# Fitting a minibinder to a cyanobacterial transcription regulator

How does a small helical protein grip a surface where greasy side chains lie among charged ones? It must cover the nonpolar patches without stripping water from charges that it cannot pair. That is the problem posed by our target, a transcription regulator with a helix-turn-helix (HTH) domain from Cyanobacteriota.

Target sequence, possibly one domain of the protein: MTPTINSERYGELLSQYQPRVVKTEEENERFLAIVEELMARPELTPEEDAMFDLLVQLIETFEQEHYEIGRSTPQSIIHHLLDARGLSPSDLVPVLGSEEIVEAIVQEQAKISPEQAATLGKFFHVSASLFQ

Starting minibinder, 78 residues: MTRAEIEAMAMARLIFRAFLRESGFDLDLDNAVGFFERQIKETEKKYGITYTEQEKEDISVEYLLLYFSYLDYVEANQ

The two are predicted to dock like this:
């Protein structure tokens, strides 16, 4: 059951933080600092919780417009990880089973299964979630 | 999204932006990972908190997604 928002308390937060559509890096940095402090508290009041959600949405909208070209794909992440380790796709053959399997994954011709994601996570020492 | 997922995304964005400010053009993966680990410890000290291992993993996944997406962006614009 969602707690009821107290209008006076929420109005105080609106006056204090002055949330608005973010149009500059400086505004975004200010909102990120507020979010950082709110996240560090042991718990939030219902009003603070609502303000946190609003600020995160405003930050996310700005960053989508200014930073994200697109989310990196599992295949691109695999290439970056191989490059960082000085490896090539052929180095994945022993752990993924065959050259055909590796090529299908690297060329985006097959989706990465949960089992394959776990194997890649162990191989690269990162969370399997990066490959899903 | 759950509250925990939203918080992980927000913290990851904070750390990644700090990484970009401090890395210059040294976008090496080991630098990015080392920066993350140091920043998590600094945040724990700053606020007197201790992240669970699950919380650290959730934040690191979001951070690395941002990092790899940024690498894609840089490569596309070279």
């Amino acid at each position: 059951m969602t707690p009821t928002i107290n209008s006076e308390r929420y109005g105080e937060l609106l006056s204090q933080y002055q949330p608005r559509v973010v149009k500059t890096e400086e505004e975004n940095e200010r909102f990120l600092a507020i979010v950082e402090e709110l996240m560090a508290r042991p718990e939030l009041t219902p009003e603070e919780d609502a303000m946190f959600d609003l600020l995160v949405q405003l930050i996310e909208t700005f960053e989508q417009e200014h930073y994200e070209i697109g989310r990196s794909t599992p295949q691109s992440i695999i290439h970056h990880l191989l490059d960082a380790r000085g490896l090539s796709p052929s180095d994945l053959v022993p752990v993924l089973g065959s050259e055909e399997i590796v090529e299908a994954i690297v060329q985006e011709q097959a989706k990465i299964s949960p089992e394959q994601a776990a194997t890649l996570g162990k191989f690269f020492h990162v969370s399997a979630s990066l490959f899903q | 999204m759950t509250r925990a997922e939203i918080e992980a995304m927000a913290m990851a964005r904070l750390i990644f932006r700090a990484f970009l400010r401090e890395s210059g053009f040294d976008l090496d993966l080991d630098n990015a990972v080392g920066f993350f680990e140091r920043q998590i410890k600094e945040t724990e000290k700053k606020y007197g908190i201790t992240y669970t291992e699950q919380e650290k993993e959730d934040i690191s996944v979001e951070y690395l997604l941002l990092y790899f997406s940024y690498l894609d962006y840089v490569e596309a614009n070279q």

All structures and binding effects here are computed, so experiments might show something different. Each variant is made from the best design so far, called the reference, and compared with it. Mutations are always in the binder.

## p.Leu64Gly and p.Leu71Phe

Q: In binder helix 3, Leu64 rests on target Leu130, and Leu71 on target His80. What if the first becomes glycine and the second phenylalanine?

A: Predicted affinity decreases sharply. Phe71 still meets His80, but Gly64 hardly reaches Leu130. Lost packing and glycine's poor helix propensity are plausible causes, though the mutations are not separated.

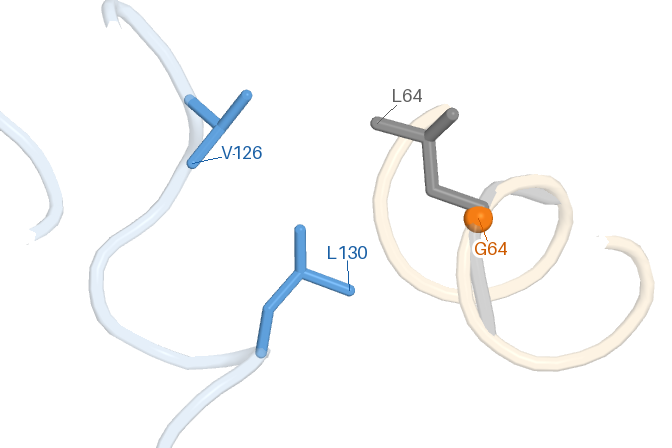
The p.Leu64Gly site, with the old side chain gray, the new residue orange, and target Val126 and Leu130 blue. Throughout, dashed lines are the polar contacts of just the one model drawn; some don't hold up in repeat predictions, and the text doesn't count them.

## p.Leu14Ile

Q: Leu14, in binder helix 1, lies against target Leu32 and Glu36. Does switching to its isomer matter?

A: The rank is essentially unchanged, and the reference stays. Ile14 touches the same partners, suggesting that either branching pattern fits.

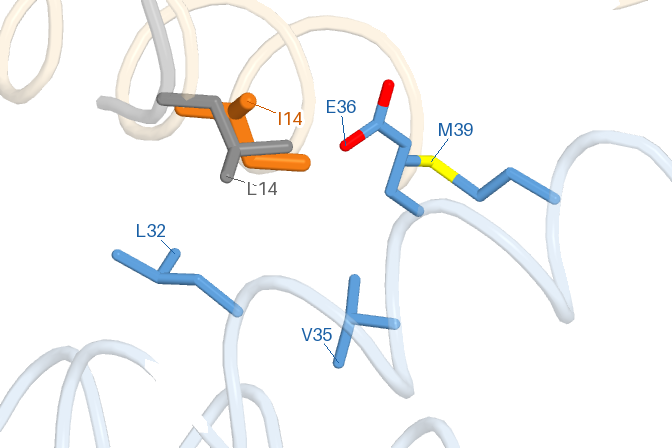
Mutation p.Leu14Ile beside target Leu32, Val35, Glu36 and Met39.

## p.Leu65Asp and p.Phe68Asn

Q: On helix 3, Leu65 contacts target Arg71 and Leu130, while Phe68 nestles against target Ile77, His80 and Leu81. What happens when both turn polar?

A: The variant ranks far lower. Asp65 forms a salt bridge with Arg71, and both new residues hydrogen-bond to target Ser72, but their contacts with Leu130 and Leu81 vanish. The new polar bonds probably cannot repay the lost hydrophobic burial.

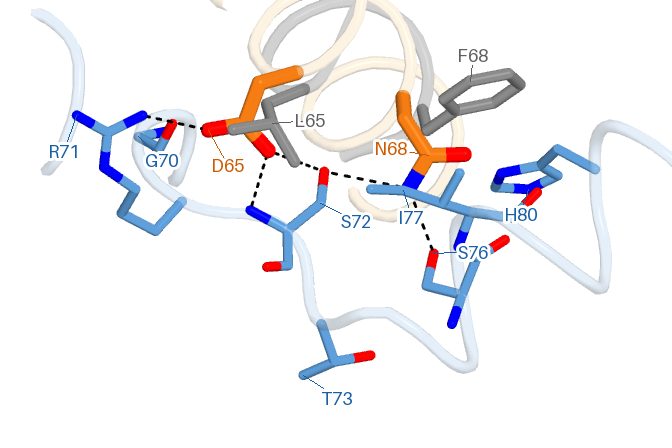
Mutations p.Leu65Asp and p.Phe68Asn with target Arg71, Ser72, Ser76, Ile77 and His80.

## p.Glu57Ser and p.Ser69Val

Q: Helix 3 hydrogen-bonds to target Ser127 through Glu57, and to the backbone of target Ser72 through Ser69. How do serine at 57 and valine at 69 fare?

A: Together they are expected to reduce affinity greatly. Ser57 has no lasting target contact. Val69 leans on target Arg71 and bonds to Ser72 through its own backbone, but lacks a hydroxyl. Either lost side-chain interaction could be responsible.

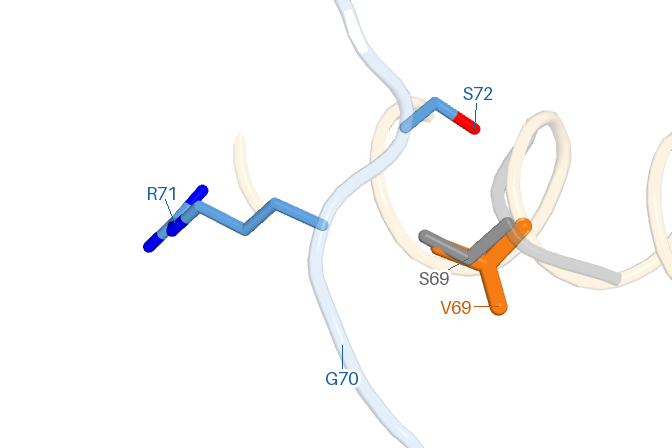
Mutation p.Ser69Val near target Gly70, Arg71 and Ser72.

## p.Leu64Val and p.Glu75His

Q: Leu64 sits on target Leu130, whereas Glu75, farther along helix 3, only grazes target His80. What do valine and histidine do in their places?

A: Predicted affinity decreases steeply. Val64 still touches Leu130, and His75 finds no steady partner. Valine is shorter and less suited to helices, which may matter, but the contacts alone do not explain the drop.

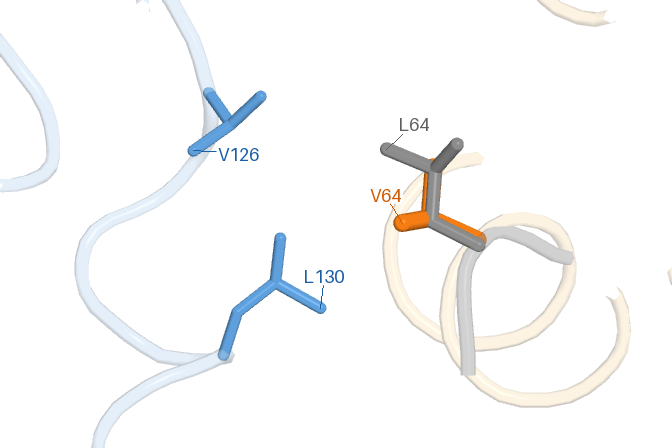
Mutation p.Leu64Val with target Val126 and Leu130.

## p.Leu14Asn and p.Leu71His

Q: Binder Leu14 covers target Leu32 and Glu36, and binder Leu71 meets target His80. Suppose both leucines give way to polar residues?

A: This pair ranks far below the reference. Asn14 keeps Leu32 and hydrogen-bonds to Glu36, which loses its salt bridge to binder Lys46; His71 stays on His80. Desolvating polar groups may be costly at either site.

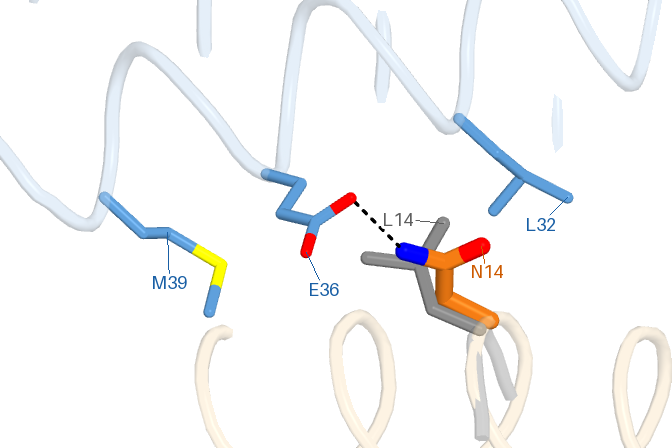
Mutation p.Leu14Asn among target Leu32, Glu36 and Met39.

## p.Glu7Asp and p.Leu64Val

Q: Glu7 of helix 1 lies along target Met39 and Phe52, and Leu64 along target Leu130. What follows from shortening each by a carbon?

A: A large decrease in predicted affinity follows. Asp7 scarcely reaches its neighbors, while Val64 retains Leu130. Every variant replacing Leu64 has fallen steeply, which implicates that position, although another mutation always accompanies it.

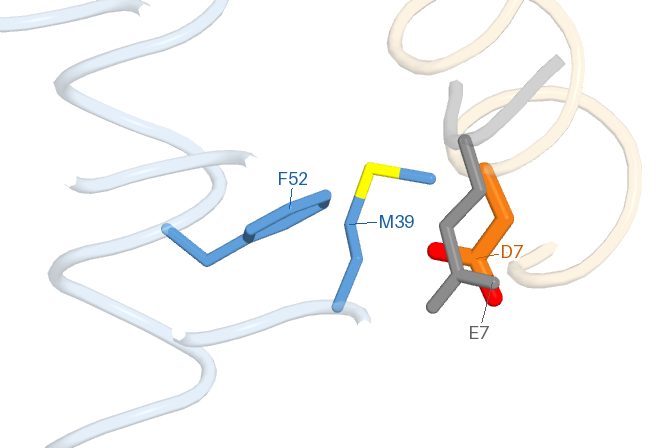
Mutation p.Glu7Asp beside target Met39 and Phe52.

## p.Phe68Leu

Q: The ring of binder Phe68 spans target Ile77, His80 and Leu81. How does leucine, also hydrophobic, compare?

A: It ranks much lower. Leu68 keeps Ile77 and His80 but misses Leu81, and binder Ser69 loses its hydrogen bond to the target backbone. This lone mutation suggests that the ring's reach and shape matter beyond simple greasiness.

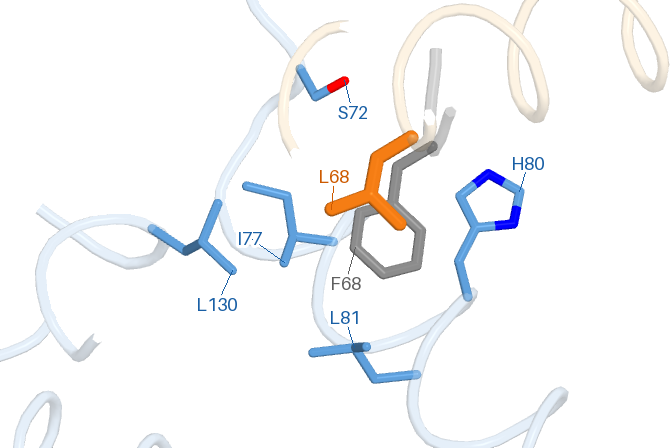
Mutation p.Phe68Leu facing target Ile77, His80 and Leu81.

## p.Leu66Arg

Q: Leu66 in helix 3 makes no consistent contact with the target. What does a long, positive arginine do here?

A: Predicted affinity holds about level, so the starting design remains the reference. Arg66 pairs with target Glu63, but such a salt bridge may only just offset its cost in hydration and flexibility.

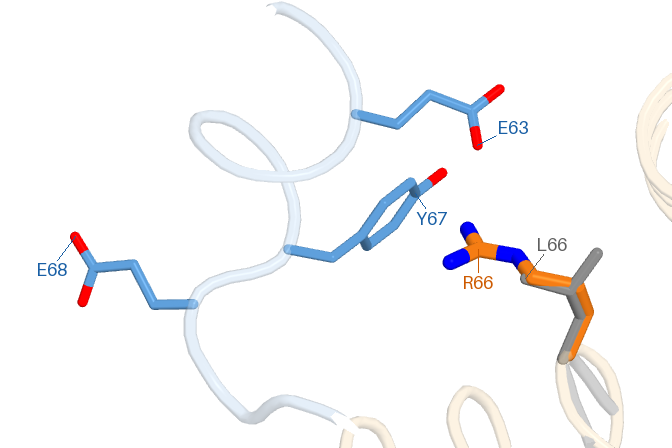
Mutation p.Leu66Arg near target Glu63, Tyr67 and Glu68.

## p.Met11Gln and p.Leu29Tyr

Q: Met11 in helix 1 touches target Met39, and Leu29 in helix 2 touches target Ala84. What comes of an amide at the first site and a ring at the second?

A: Predicted affinity increases, and this variant becomes the reference. Gln11 keeps Met39 while hydrogen-bonding to target Glu36; Tyr29 keeps Ala84 and extends to target Leu81. Each adds an interaction while preserving the old one, so either or both may contribute.

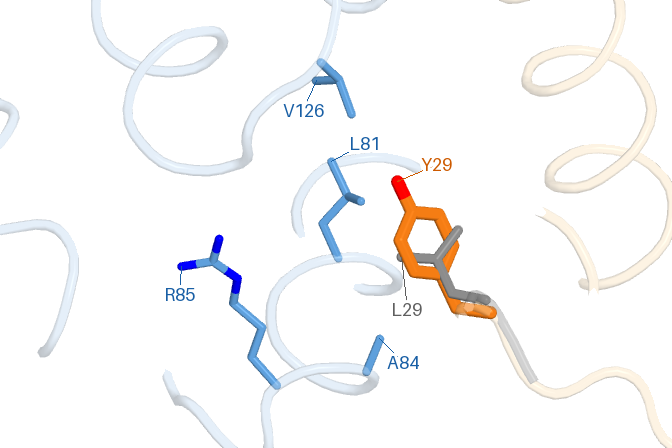
Mutation p.Leu29Tyr with target Leu81, Ala84, Arg85 and Val126.

## p.Arg13Lys and p.Leu14Ile

Q: In helix 1, Arg13 forms a salt bridge with target Glu63, while Leu14 contacts target Leu32 and Glu36. How do conservative swaps at both positions turn out?

A: The variant ranks higher, and both mutations carry forward. Lys13 pairs with target Glu60 as well as Glu63, and Ile14 keeps leucine's partners. Since p.Leu14Ile alone makes little difference in the starting design, lysine or the combination is the likelier cause.

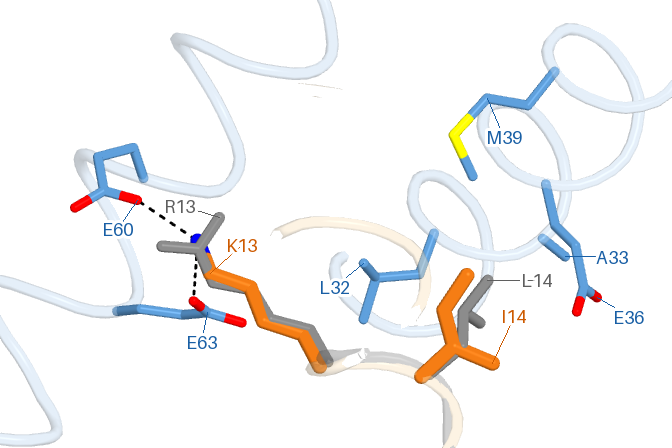
Mutations p.Arg13Lys and p.Leu14Ile with target Leu32, Glu36, Glu60 and Glu63.

## p.Glu7Lys and p.Ser60Arg

Q: Binder Glu7 now rests on target Met39, and Ser60 in helix 3 has no regular target partner. Does making both positive change anything?

A: The ranking barely moves, and neither mutation is kept. Lys7 still lies on Met39, Arg60 does not engage the target, and helix 3 loses contact with target Ser127 and Ser129. Position 7 may depend more on side-chain length than on charge.

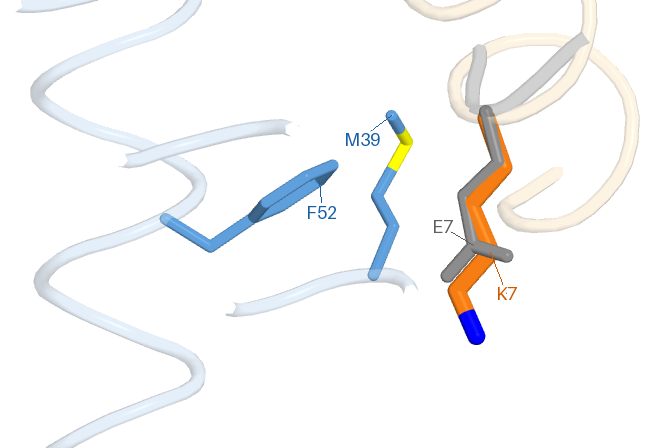
Mutation p.Glu7Lys beside target Met39 and Phe52.

## p.Ala10Met

Q: Ala10 in helix 1 presents just a methyl group to target Met39. What happens with a much longer side chain?

A: Methionine is expected to enhance affinity, and it joins the reference. Met10 reaches target Val35, Val56 and Glu60 in addition to Met39. Its flexible, nonpolar chain probably fills space that alanine leaves empty.

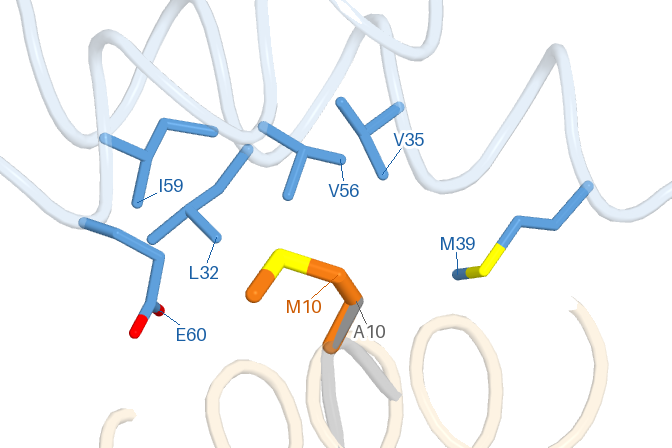
Mutation p.Ala10Met among target Val35, Met39, Val56 and Glu60.

## p.Met9Gln and p.Ile49Met

Q: Met9 in helix 1 merely brushes target Glu60, and Ile49, in a binder loop, sits on target Ala40. Where do glutamine and methionine leave the design?

A: It ranks about the same, so the reference stands. Both new residues repeat the old contacts, suggesting tolerant positions. Binder Lys13 loses its bridge to Glu60, a reason not to give that bridge too much weight.

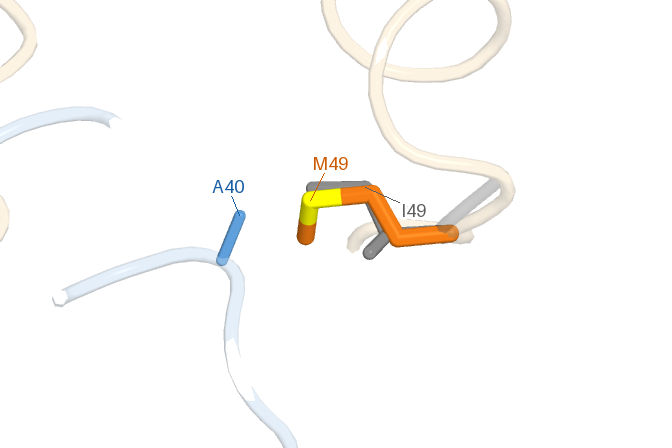
Mutation p.Ile49Met next to target Ala40.

## p.Tyr47Ile and p.Phe68Leu

Q: Tyr47 in helix 2 hydrogen-bonds to target Glu36 and lies across it, Glu37 and Ala40. Binder Phe68 still spans target Ile77, His80 and Leu81. What if both rings become aliphatic chains?

A: Predicted affinity decreases. Ile47 gives up the hydrogen bond and Glu37, and Leu68 again misses Leu81, a likely contributor. The drop is milder than with p.Phe68Leu alone, but the reference differs, so this does not show that Ile47 helps.

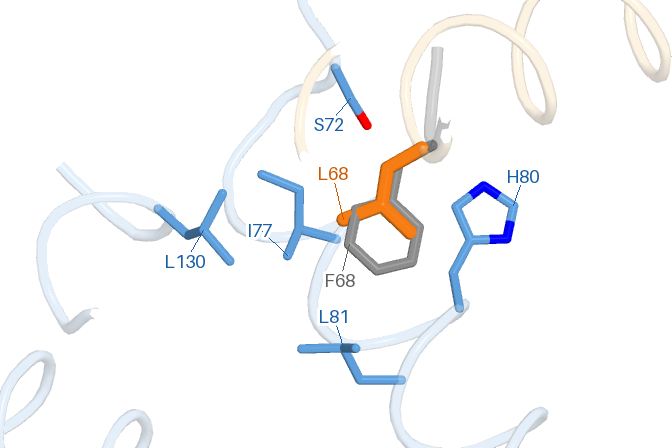
Mutation p.Phe68Leu with target Ser72, Ile77, His80, Leu81 and Leu130.

## p.Glu57Asp

Q: Binder Glu57 touches and hydrogen-bonds to target Ser127. What is the effect of the same charge on a shorter chain?

A: Predicted affinity is roughly unchanged, and Glu57 stays. Asp57 makes no sustained target contact, so that bond appears dispensable. By inference, p.Ser69Val is the likelier source of the earlier drop it shares with p.Glu57Ser.

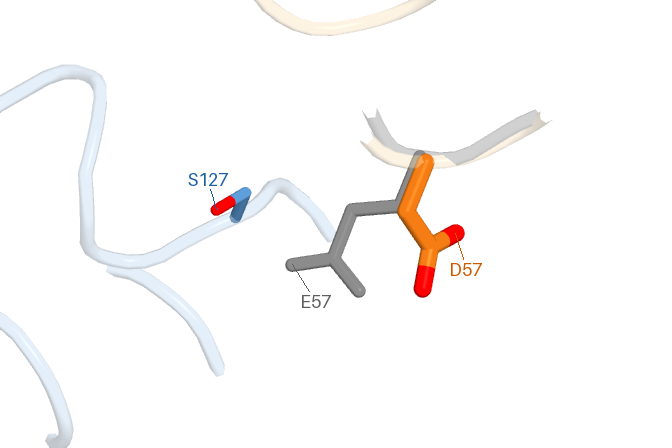
Mutation p.Glu57Asp near target Ser127.

## The final design and what the target wants

The best design carries p.Ala10Met, p.Met11Gln, p.Arg13Lys, p.Leu14Ile and p.Leu29Tyr. It ranks far higher than the start, and its interface is predicted with confidence.

Final sequence: MTRAEIEAMMQAKIIFRAFLRESGFDLDYDNAVGFFERQIKETEKKYGITYTEQEKEDISVEYLLLYFSYLDYVEANQ

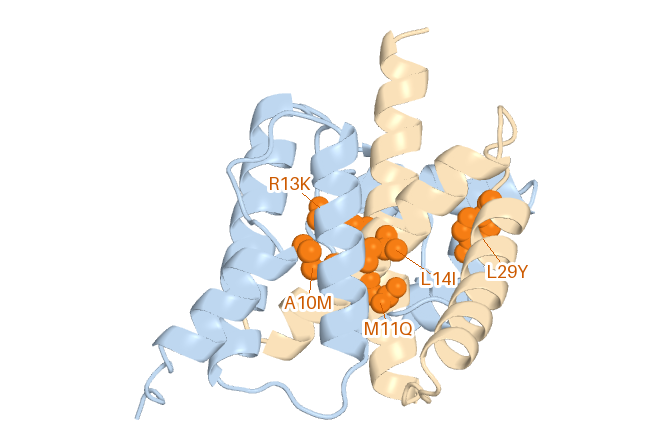
The final complex, with the target pale blue, the binder pale orange, and side chains that differ from the start as orange spheres.

Along binder helix 1, the predictions favor a nonpolar center with positive flanks: methionine at 10, leucine or isoleucine at 14, and Arg3, Lys13 and Arg17 facing target carboxylates. They also favor Gln11 together with Tyr29 of helix 2, reaching target Glu36 and Leu81 respectively.

On helix 3, they favor phenylalanine at 68, large enough to reach target Leu81. Less directly, they support keeping leucines at 64 and 65 against target Leu130, and a small hydroxyl-bearing residue at 69. Binder Tyr47 and Asp72 supply further modelled hydrogen bonds, whose individual worth is untested.

The predictions argue against shrinking the central hydrophobic residues or making them polar, even when new hydrogen bonds result, and extra positive charge at 7, 60 or 66 shows no clear benefit. The favored variants keep existing packing and extend it to nearby target surface.